Biochemist: A helical phenylalanine, with prolines and charged side chains nearby, marks this site on 6-carboxy-5,6,7,8-tetrahydropterin synthase from the Terrabacteria group.

The target sequence is: MYQLVVQVSFCGAHFLRDYEGPCANLHGHNYRVEARVSGSQLDGSGMLVDFKRVKQLLEDIVCPFDHRVTNEVPPFDEMNPTAENMARFVYGRLTEAVRPLGLKVDSVGIWETEKYGAFYSPGE

The starting nanobody, numbered sequentially along its chain, is: EVQLVESGGGLVQAGESLRLSCAASGSIYLAYEVGWYRQPPGKQREGVAAIDVFNEITYAESVKGRFAISKANAKNTVYLQMNSLRPEDTAVYYCKVRLRRRDYWGQGTQVTVSS

Predicted structure:
């Protein structure tokens, strides 16, 4: 079993609805997005998959949020754009995107700062 | 603006199956929720099945185990596979998409299940 780690970043702003504290006010983050994907079969070049391929899929998923107020971009126009909700959203989309490649997404992490990140992986 | 067109309805015998399709005129990839509702004769519209943005599926208790909702984002289409149909499933079936804080509805397709 092989696992690849791919990271991308984007810049965005958000605020939390129905929350008491500073995050209720509009603020910005340089988000780091980390995906861990796994599989067991290497190609003829000895790679599970080209990193650039997974990176592009991940960039396509997060591109709608880049340089935006995340609260205005679905689905976060209807739920708080917390790192937890974003991680789960990206996890689901990447899982669908890599399935034709025979890969499994193990986890997705969203870091709002270098110290604070949230990871999502399914309980099973 | 998203337009929804349902198809696949008709008249069937109890115990038979139908597959409903709902074609959307635009992308449903980021829809907050997609689903199926139905309005039985003389009754209020009721929820049947839904898929949320995390791909979590919910069913009305009366259809669990018999109906299966799915979507194909690449085709902007939502499906409802209806198995083991009963006369009480007779209704106009409506597709719904929640996107950008708006609900979009199809015009409905009639499903009639005879005994």
């Amino acid at each position: 079993m092989y696992q690849l780690v791919v990271q991308v970043s984007f810049c965005g702003a958000h605020f939390l609805r129905d929350y008491e504290g500073p995050c209720a006010n509009l603020h910005g983050h340089n988000y780091r997005v980390e995906a861990r994907v796994s599989g067991s079969q290497l190609d003829g070049s000895g790679m599970l998959v080209d990193f650039k391929r997974v990176k592009q899929l991940l960039e396509d998923i997060v591109c709608p949020f880049d340089h935006r107020v995340t609260n205005e971009v679905p689905p976060f126009d209807e739920m708080n754009p917390t790192a937890e909700n974003m991680a789960r959203f990206v996890y689901g989309r990447l899982t669908e995107a890599v399935r034709p490649l025979g890969l499994k997404v193990d986890s997705v992490g969203i870091w709002e700062t270098e110290k604070y990140g949230a990871f999502y992986s399914p309980g099973e | 603006e998203v337009q929804l067109v349902e198809s696949g309805g008709g008249l069937v015998q109890a115990g038979e199956s139908l597959r409903l399709s709902c074609a959307a005129s635009g992308s449903i990839y980021l829809a907050y929720e997609v689903g199926w509702y139905r309005q039985p004769p003389g009754k209020q519209r009721e929820g049947v099945a839904a898929i949320d943005v995390f791909n979590e599926i919910t069913y009305a208790e009366s259809v669990k185990g018999r109906f299966a909702i799915s979507k194909a984002n690449a085709k902007n289409t939502v499906y409802l596979q209806m198995n083991s149909l009963r006369p009480e499933d007779t209704a106009v079936y409506y597709c719904k998409v929640r996107l950008r804080r708006r609900d979009y509805w199809g015009q409905g397709t009639q499903v009639t299940v005879s005994s």

How do they meet?

Structural biologist: Every structure and binding change here is computed by a prediction model, not measured. The nanobody's L30, V53 and F54 gather around that phenylalanine, target F89. Its Y29 lies against target R93, while its E56 and R98 form salt bridges with target R88 and E78, respectively.

Biochemist: What does E56→D do in the nanobody's CDR2?

Structural biologist: It is predicted to be harmless. The shorter acid still pairs with target R88, but with no gain, the starting sequence remains the working design.

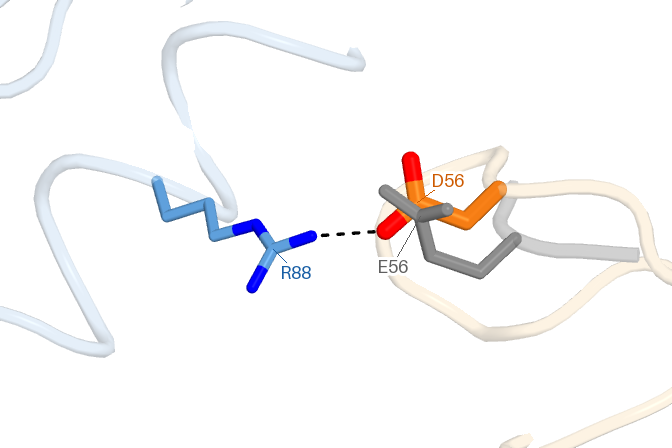
E56→D beside target R88, with the old side chain gray, the new one orange and target residues blue. The close-ups each come from a single predicted structure, whose polar contacts are dashed; some don't hold up in repeat predictions, and the text doesn't count them.

Biochemist: And R101→Y, in CDR3?

Structural biologist: That mutant is a poorer predicted binder. Arginine rests against target D77 and E78, whereas tyrosine cannot be placed reliably, so the contacts leave the cause open.

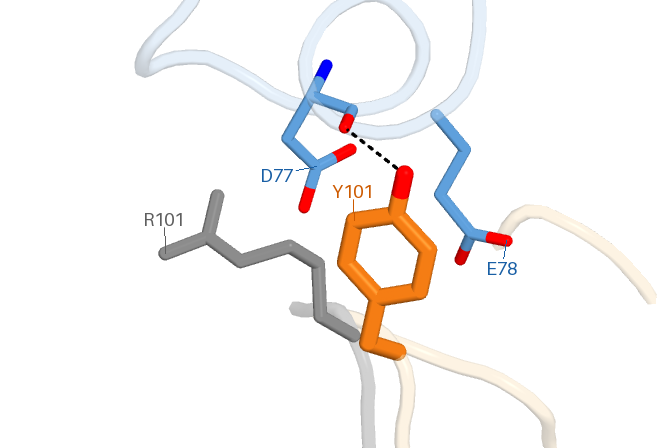
R101→Y near target D77 and E78.

Biochemist: What about Y29→I in CDR1 with F54→L in CDR2?

Structural biologist: The pair is predicted to weaken binding greatly. It removes the rings lying on target R93 and on M79, R88 and F89, and no dependable pose emerges. Either substitution could be responsible.

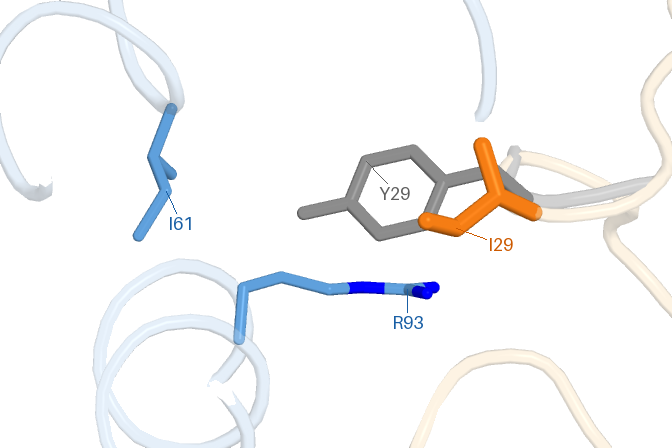
Y29→I overlaid on the earlier pose, with target I61 and R93.

Biochemist: Y29→N with Y32→D, both in CDR1?

Structural biologist: This comes out far behind in the prediction. The tyrosines cover target R93, E78 and M79, and their replacements have no clear placement. Lost aromatic surface, or an acid near E78, might explain it.

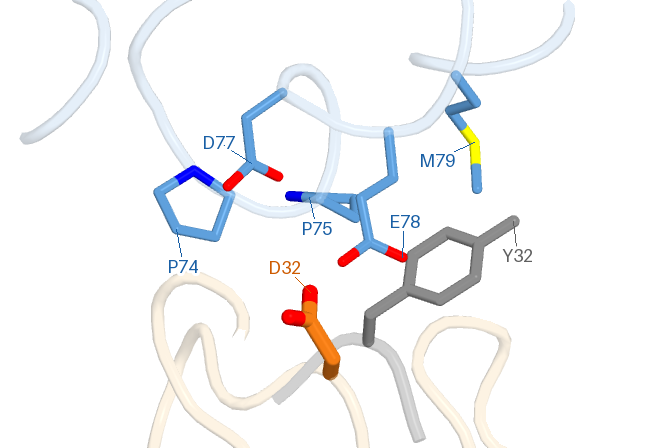
Y32→D near target D77, E78 and M79.

Biochemist: How does R101→M fare?

Structural biologist: Predicted binding is about the same. Methionine lies against target D77 and E78 as arginine does, suggesting that a flexible chain matters more here than charge. Arginine stays.

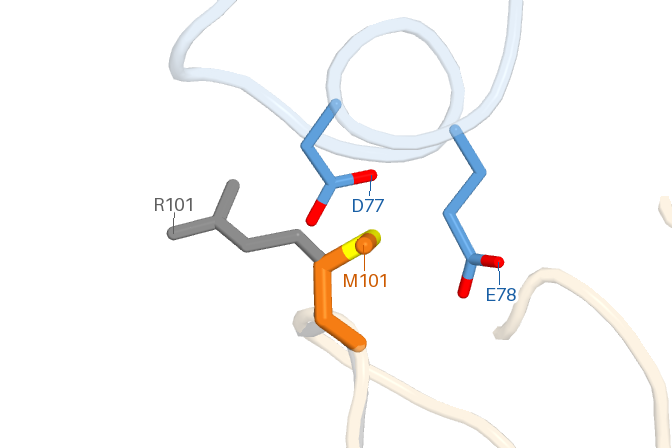
R101→M beside target D77 and E78.

Biochemist: And V53→A, in CDR2?

Structural biologist: It is predicted to strengthen binding, and becomes the working design. Alanine gives up target F89 but keeps the contact with P75 and the backbone hydrogen bond to R93. Binder N55 gains hydrogen bonds to target G92 and R93, and binder R101 gains one to E78. A smaller side chain may let the loops settle differently.

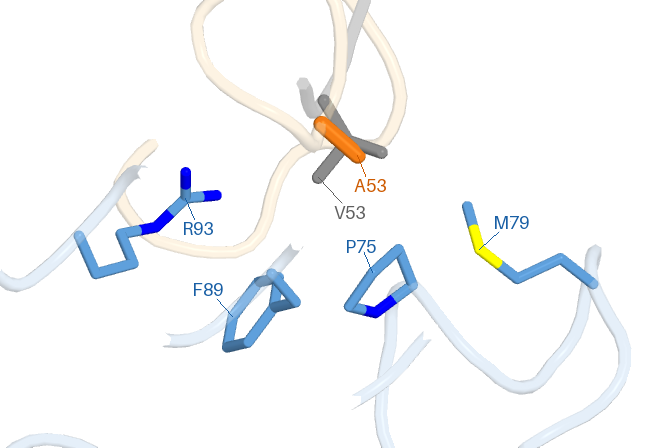
V53→A among target P75, F89 and R93.

Biochemist: What about L30→Y in CDR1, together with F54→L?

Structural biologist: This mutant comes out ahead in the prediction, and both substitutions carry forward. Binder L30 by now touches only target P74; tyrosine also reaches P64, F65 and F89, and hydrogen-bonds to the I61 backbone. A ring tipped with a hydroxyl plausibly suits this hydrophobic patch with a polar edge.

Binder L54 retains target M79, R88 and F89, adding N85 and a backbone hydrogen bond to R88, although the bonds gained with A53 disappear. Neither substitution can take sole credit. Leucine's acceptability here does cast suspicion on Y29→I in the earlier pair, albeit in a different background.

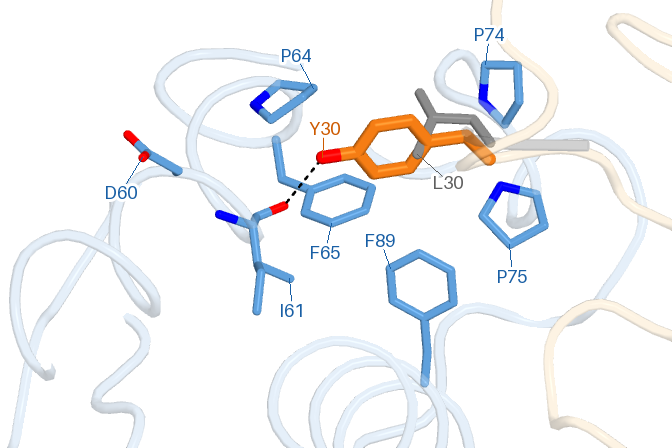
L30→Y with target I61, P64, F65, P74 and F89.

Biochemist: What does E56→Q do on that background?

Structural biologist: It is predicted to be harmless, and is not kept. Glutamine loses the salt bridge but still leans on target R88, while binder Y30 picks up target P75. The charge seems dispensable.

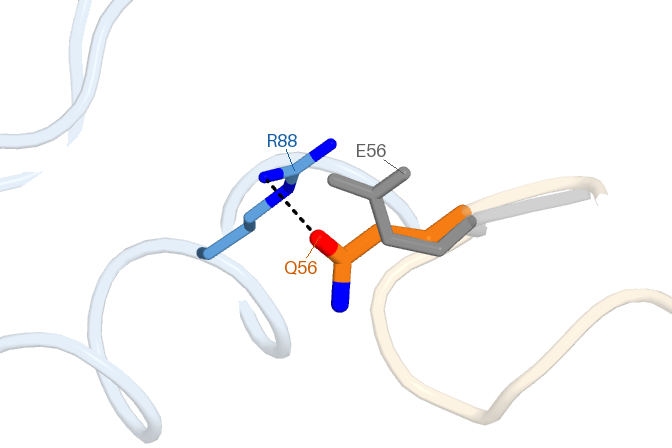
E56→Q beside target R88.

Biochemist: L54→S together with R98→L in CDR3?

Structural biologist: They are predicted to be very harmful. Both leucine's hydrophobic contact around target F89 and arginine's salt bridge to target E78 are removed. The new pose is uncertain, and the two effects cannot be separated.

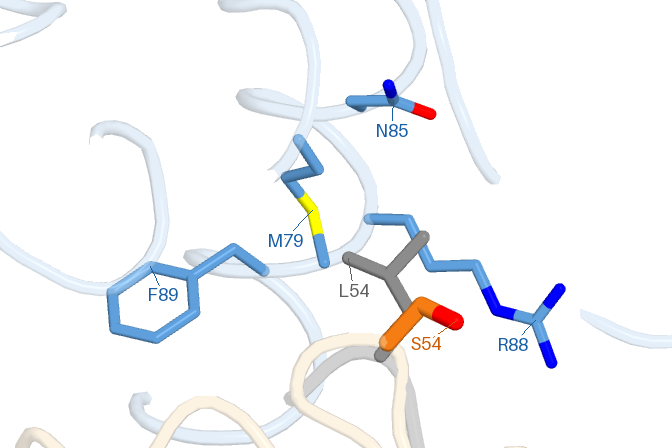
L54→S overlaid on the earlier pose, with target M79, N85, R88 and F89.

Biochemist: And Y32→L with R101→G?

Structural biologist: That is a poorer predicted binder. Leucine keeps target E78 but loses M79. Glycine offers only a backbone hydrogen bond to E78, where arginine touches E78 and bonds to the D77 backbone. Binder Y30 also loses target I61 and F65, and binder R98 its packing against E78, so the loosening appears to spread.

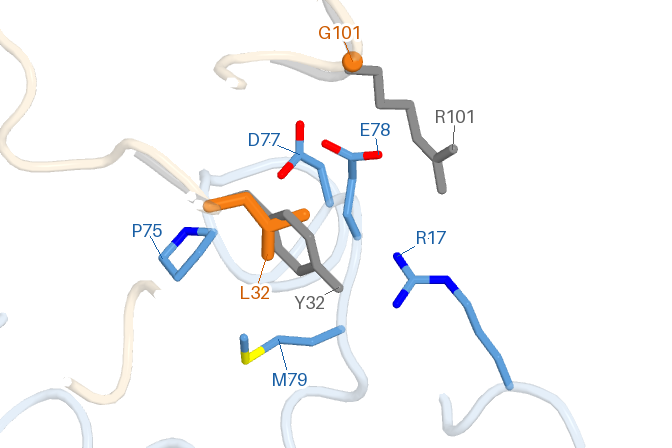
Y32→L and R101→G near target D77, E78 and M79.

Biochemist: What about L54→T alone?

Structural biologist: It is predicted to weaken binding sharply, with no trustworthy pose. Threonine is probably too short and polar to replace leucine against target M79 and F89.

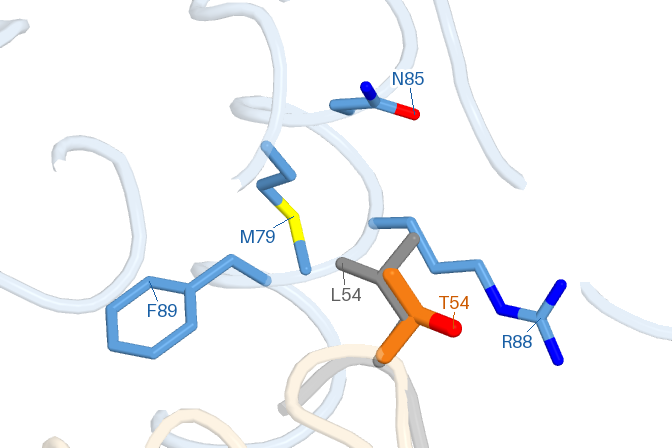
L54→T superimposed on the earlier pose, with target M79, N85, R88 and F89.

Biochemist: A31→Y, in CDR1?

Structural biologist: It comes out level in the prediction, so alanine stays. Alanine only grazes target P75, while tyrosine reaches R93. Binder Y30 gains a hydrogen bond to target D60, and framework K71 a salt bridge to target E96. Extra contacts need not mean improvement.

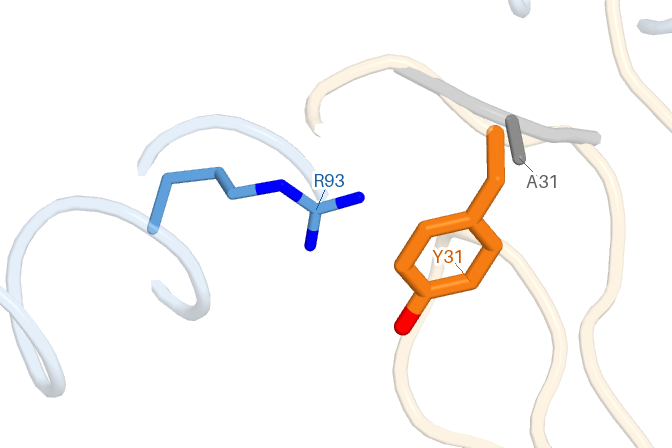
A31→Y beside target R93.

Biochemist: And E56→P?

Structural biologist: That mutant falls far behind in the prediction. Proline still touches target R88 without the salt bridge, but so does the tolerated glutamine. Proline's constrained backbone is therefore the likelier problem, and a new hydrogen bond from binder R101 to target E78 does not compensate.

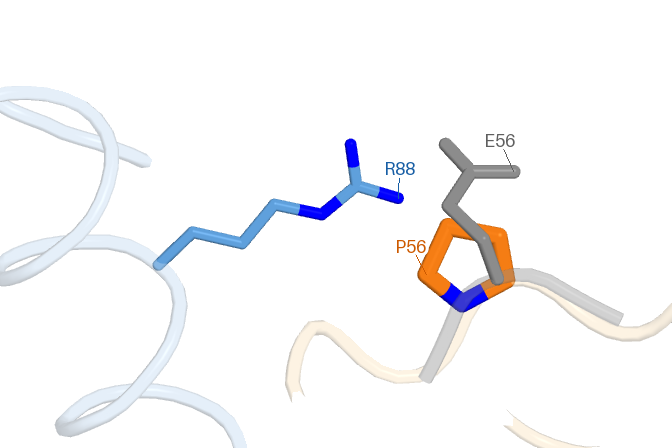
E56→P next to target R88.

Biochemist: How does R101→M fare in the current working design?

Structural biologist: Again, predicted binding hardly changes, and arginine stays. Methionine contacts target D77 and E78, losing the hydrogen bond to D77 but also removing a positive charge near target R17. Those effects may cancel.

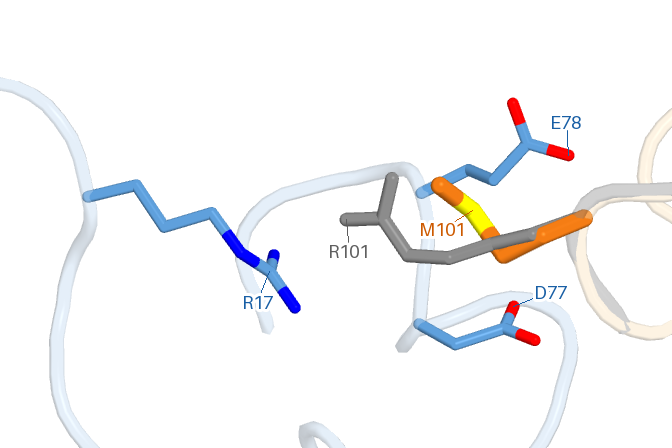
R101→M with target R17, D77 and E78.

Biochemist: N55→G, in CDR2?

Structural biologist: It is predicted to be harmful. Asparagine merely brushes target R88, G92 and R93, and glycine makes no lasting contact. So small a loss explains little; perhaps glycine makes the loop too flexible.

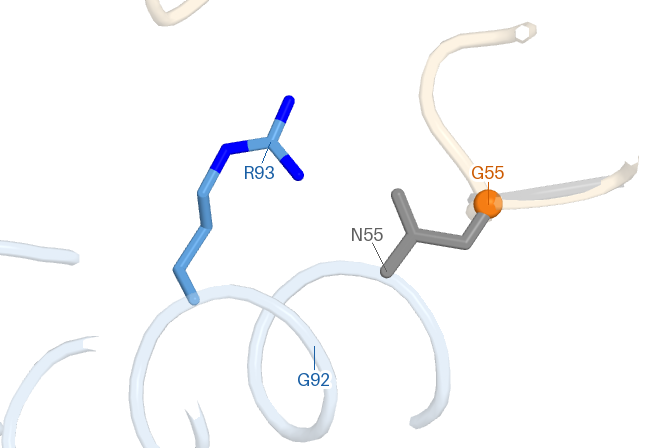
N55→G near target G92 and R93.

Biochemist: What about Y29→W?

Structural biologist: It gives a better predicted binder and joins the working design. Tryptophan keeps both the packing and the backbone hydrogen bond with target R93, and its broader ring may cover the arginine better. Elsewhere, the backbone of binder A74 bonds to target E96, and binder R101 trades its hydrogen bond with target D77 for a salt bridge.

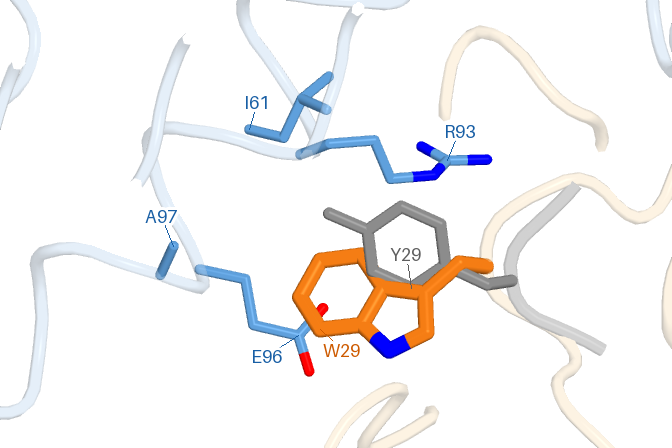
Y29→W with target I61, R93, E96 and A97.

Biochemist: And L54→R?

Structural biologist: It is predicted to weaken binding severely, and its placement is unresolved. A charged group presumably fits badly where leucine meets target M79 and F89, particularly beside the positive R88.

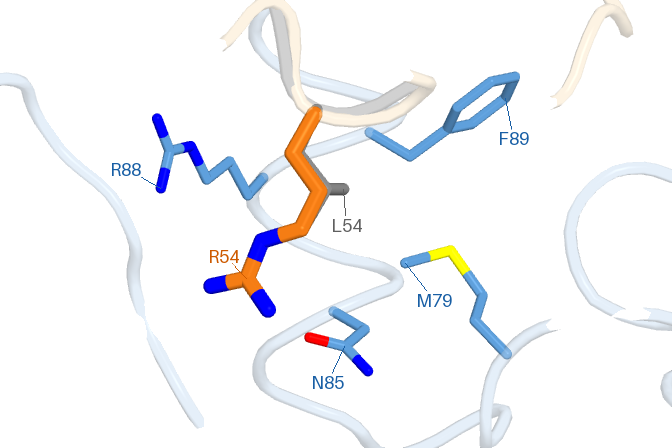
L54→R overlaid on the earlier pose, with target M79, N85, R88 and F89.

Biochemist: What does R98→K do?

Structural biologist: It makes a far poorer predicted binder. Arginine lies along target E78 and forms a salt bridge with it; lysine keeps the charge yet yields no reliable pose. Arginine's reach and flat, hydrogen-bonding tip may be what counts.

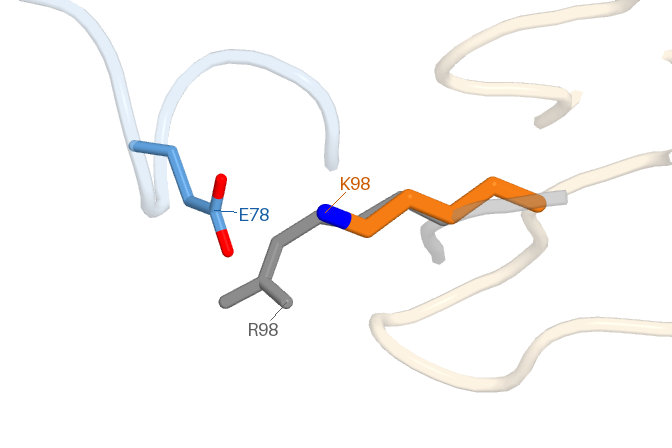
R98→K beside target E78.

Biochemist: Which design is best overall?

Structural biologist: The one carrying Y29→W, L30→Y, V53→A and F54→L. It comes out far ahead of the start in the prediction, with a confidently modelled interface.

Its sequence is: EVQLVESGGGLVQAGESLRLSCAASGSIWYAYEVGWYRQPPGKQREGVAAIDALNEITYAESVKGRFAISKANAKNTVYLQMNSLRPEDTAVYYCKVRLRRRDYWGQGTQVTVSS

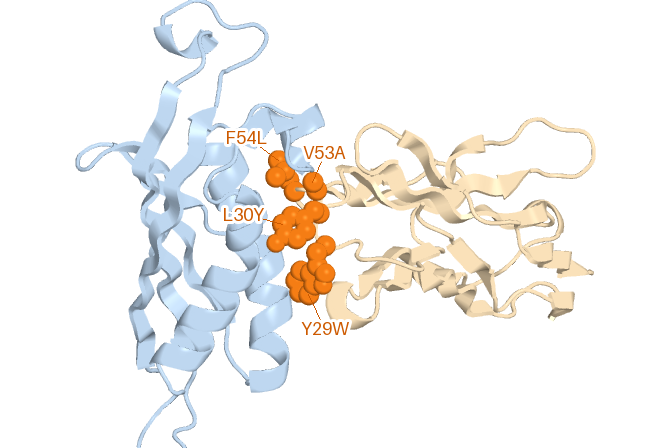
The final complex, with the target pale blue, the binder pale orange and side chains differing from the start as orange spheres.

Biochemist: So what does this target want from a binder?

Structural biologist: The predictions favor hydrophobic coverage around target F89, supplied by binder Y30 and L54, which are only assessed as a gain together, with a small alanine at 53. They favor a large aromatic at binder position 29 against target R93, and arginine specifically at 98 against target E78. Binder Y32 looks worth keeping over target E78 and M79, though that evidence comes from paired substitutions.

There is more freedom elsewhere on the binder: 31 accepts tyrosine, 56 aspartate or glutamine, and 101 methionine. The predictions argue against small polar residues or arginine at 54, glycine at 55, proline at 56, lysine at 98 and tyrosine at 101.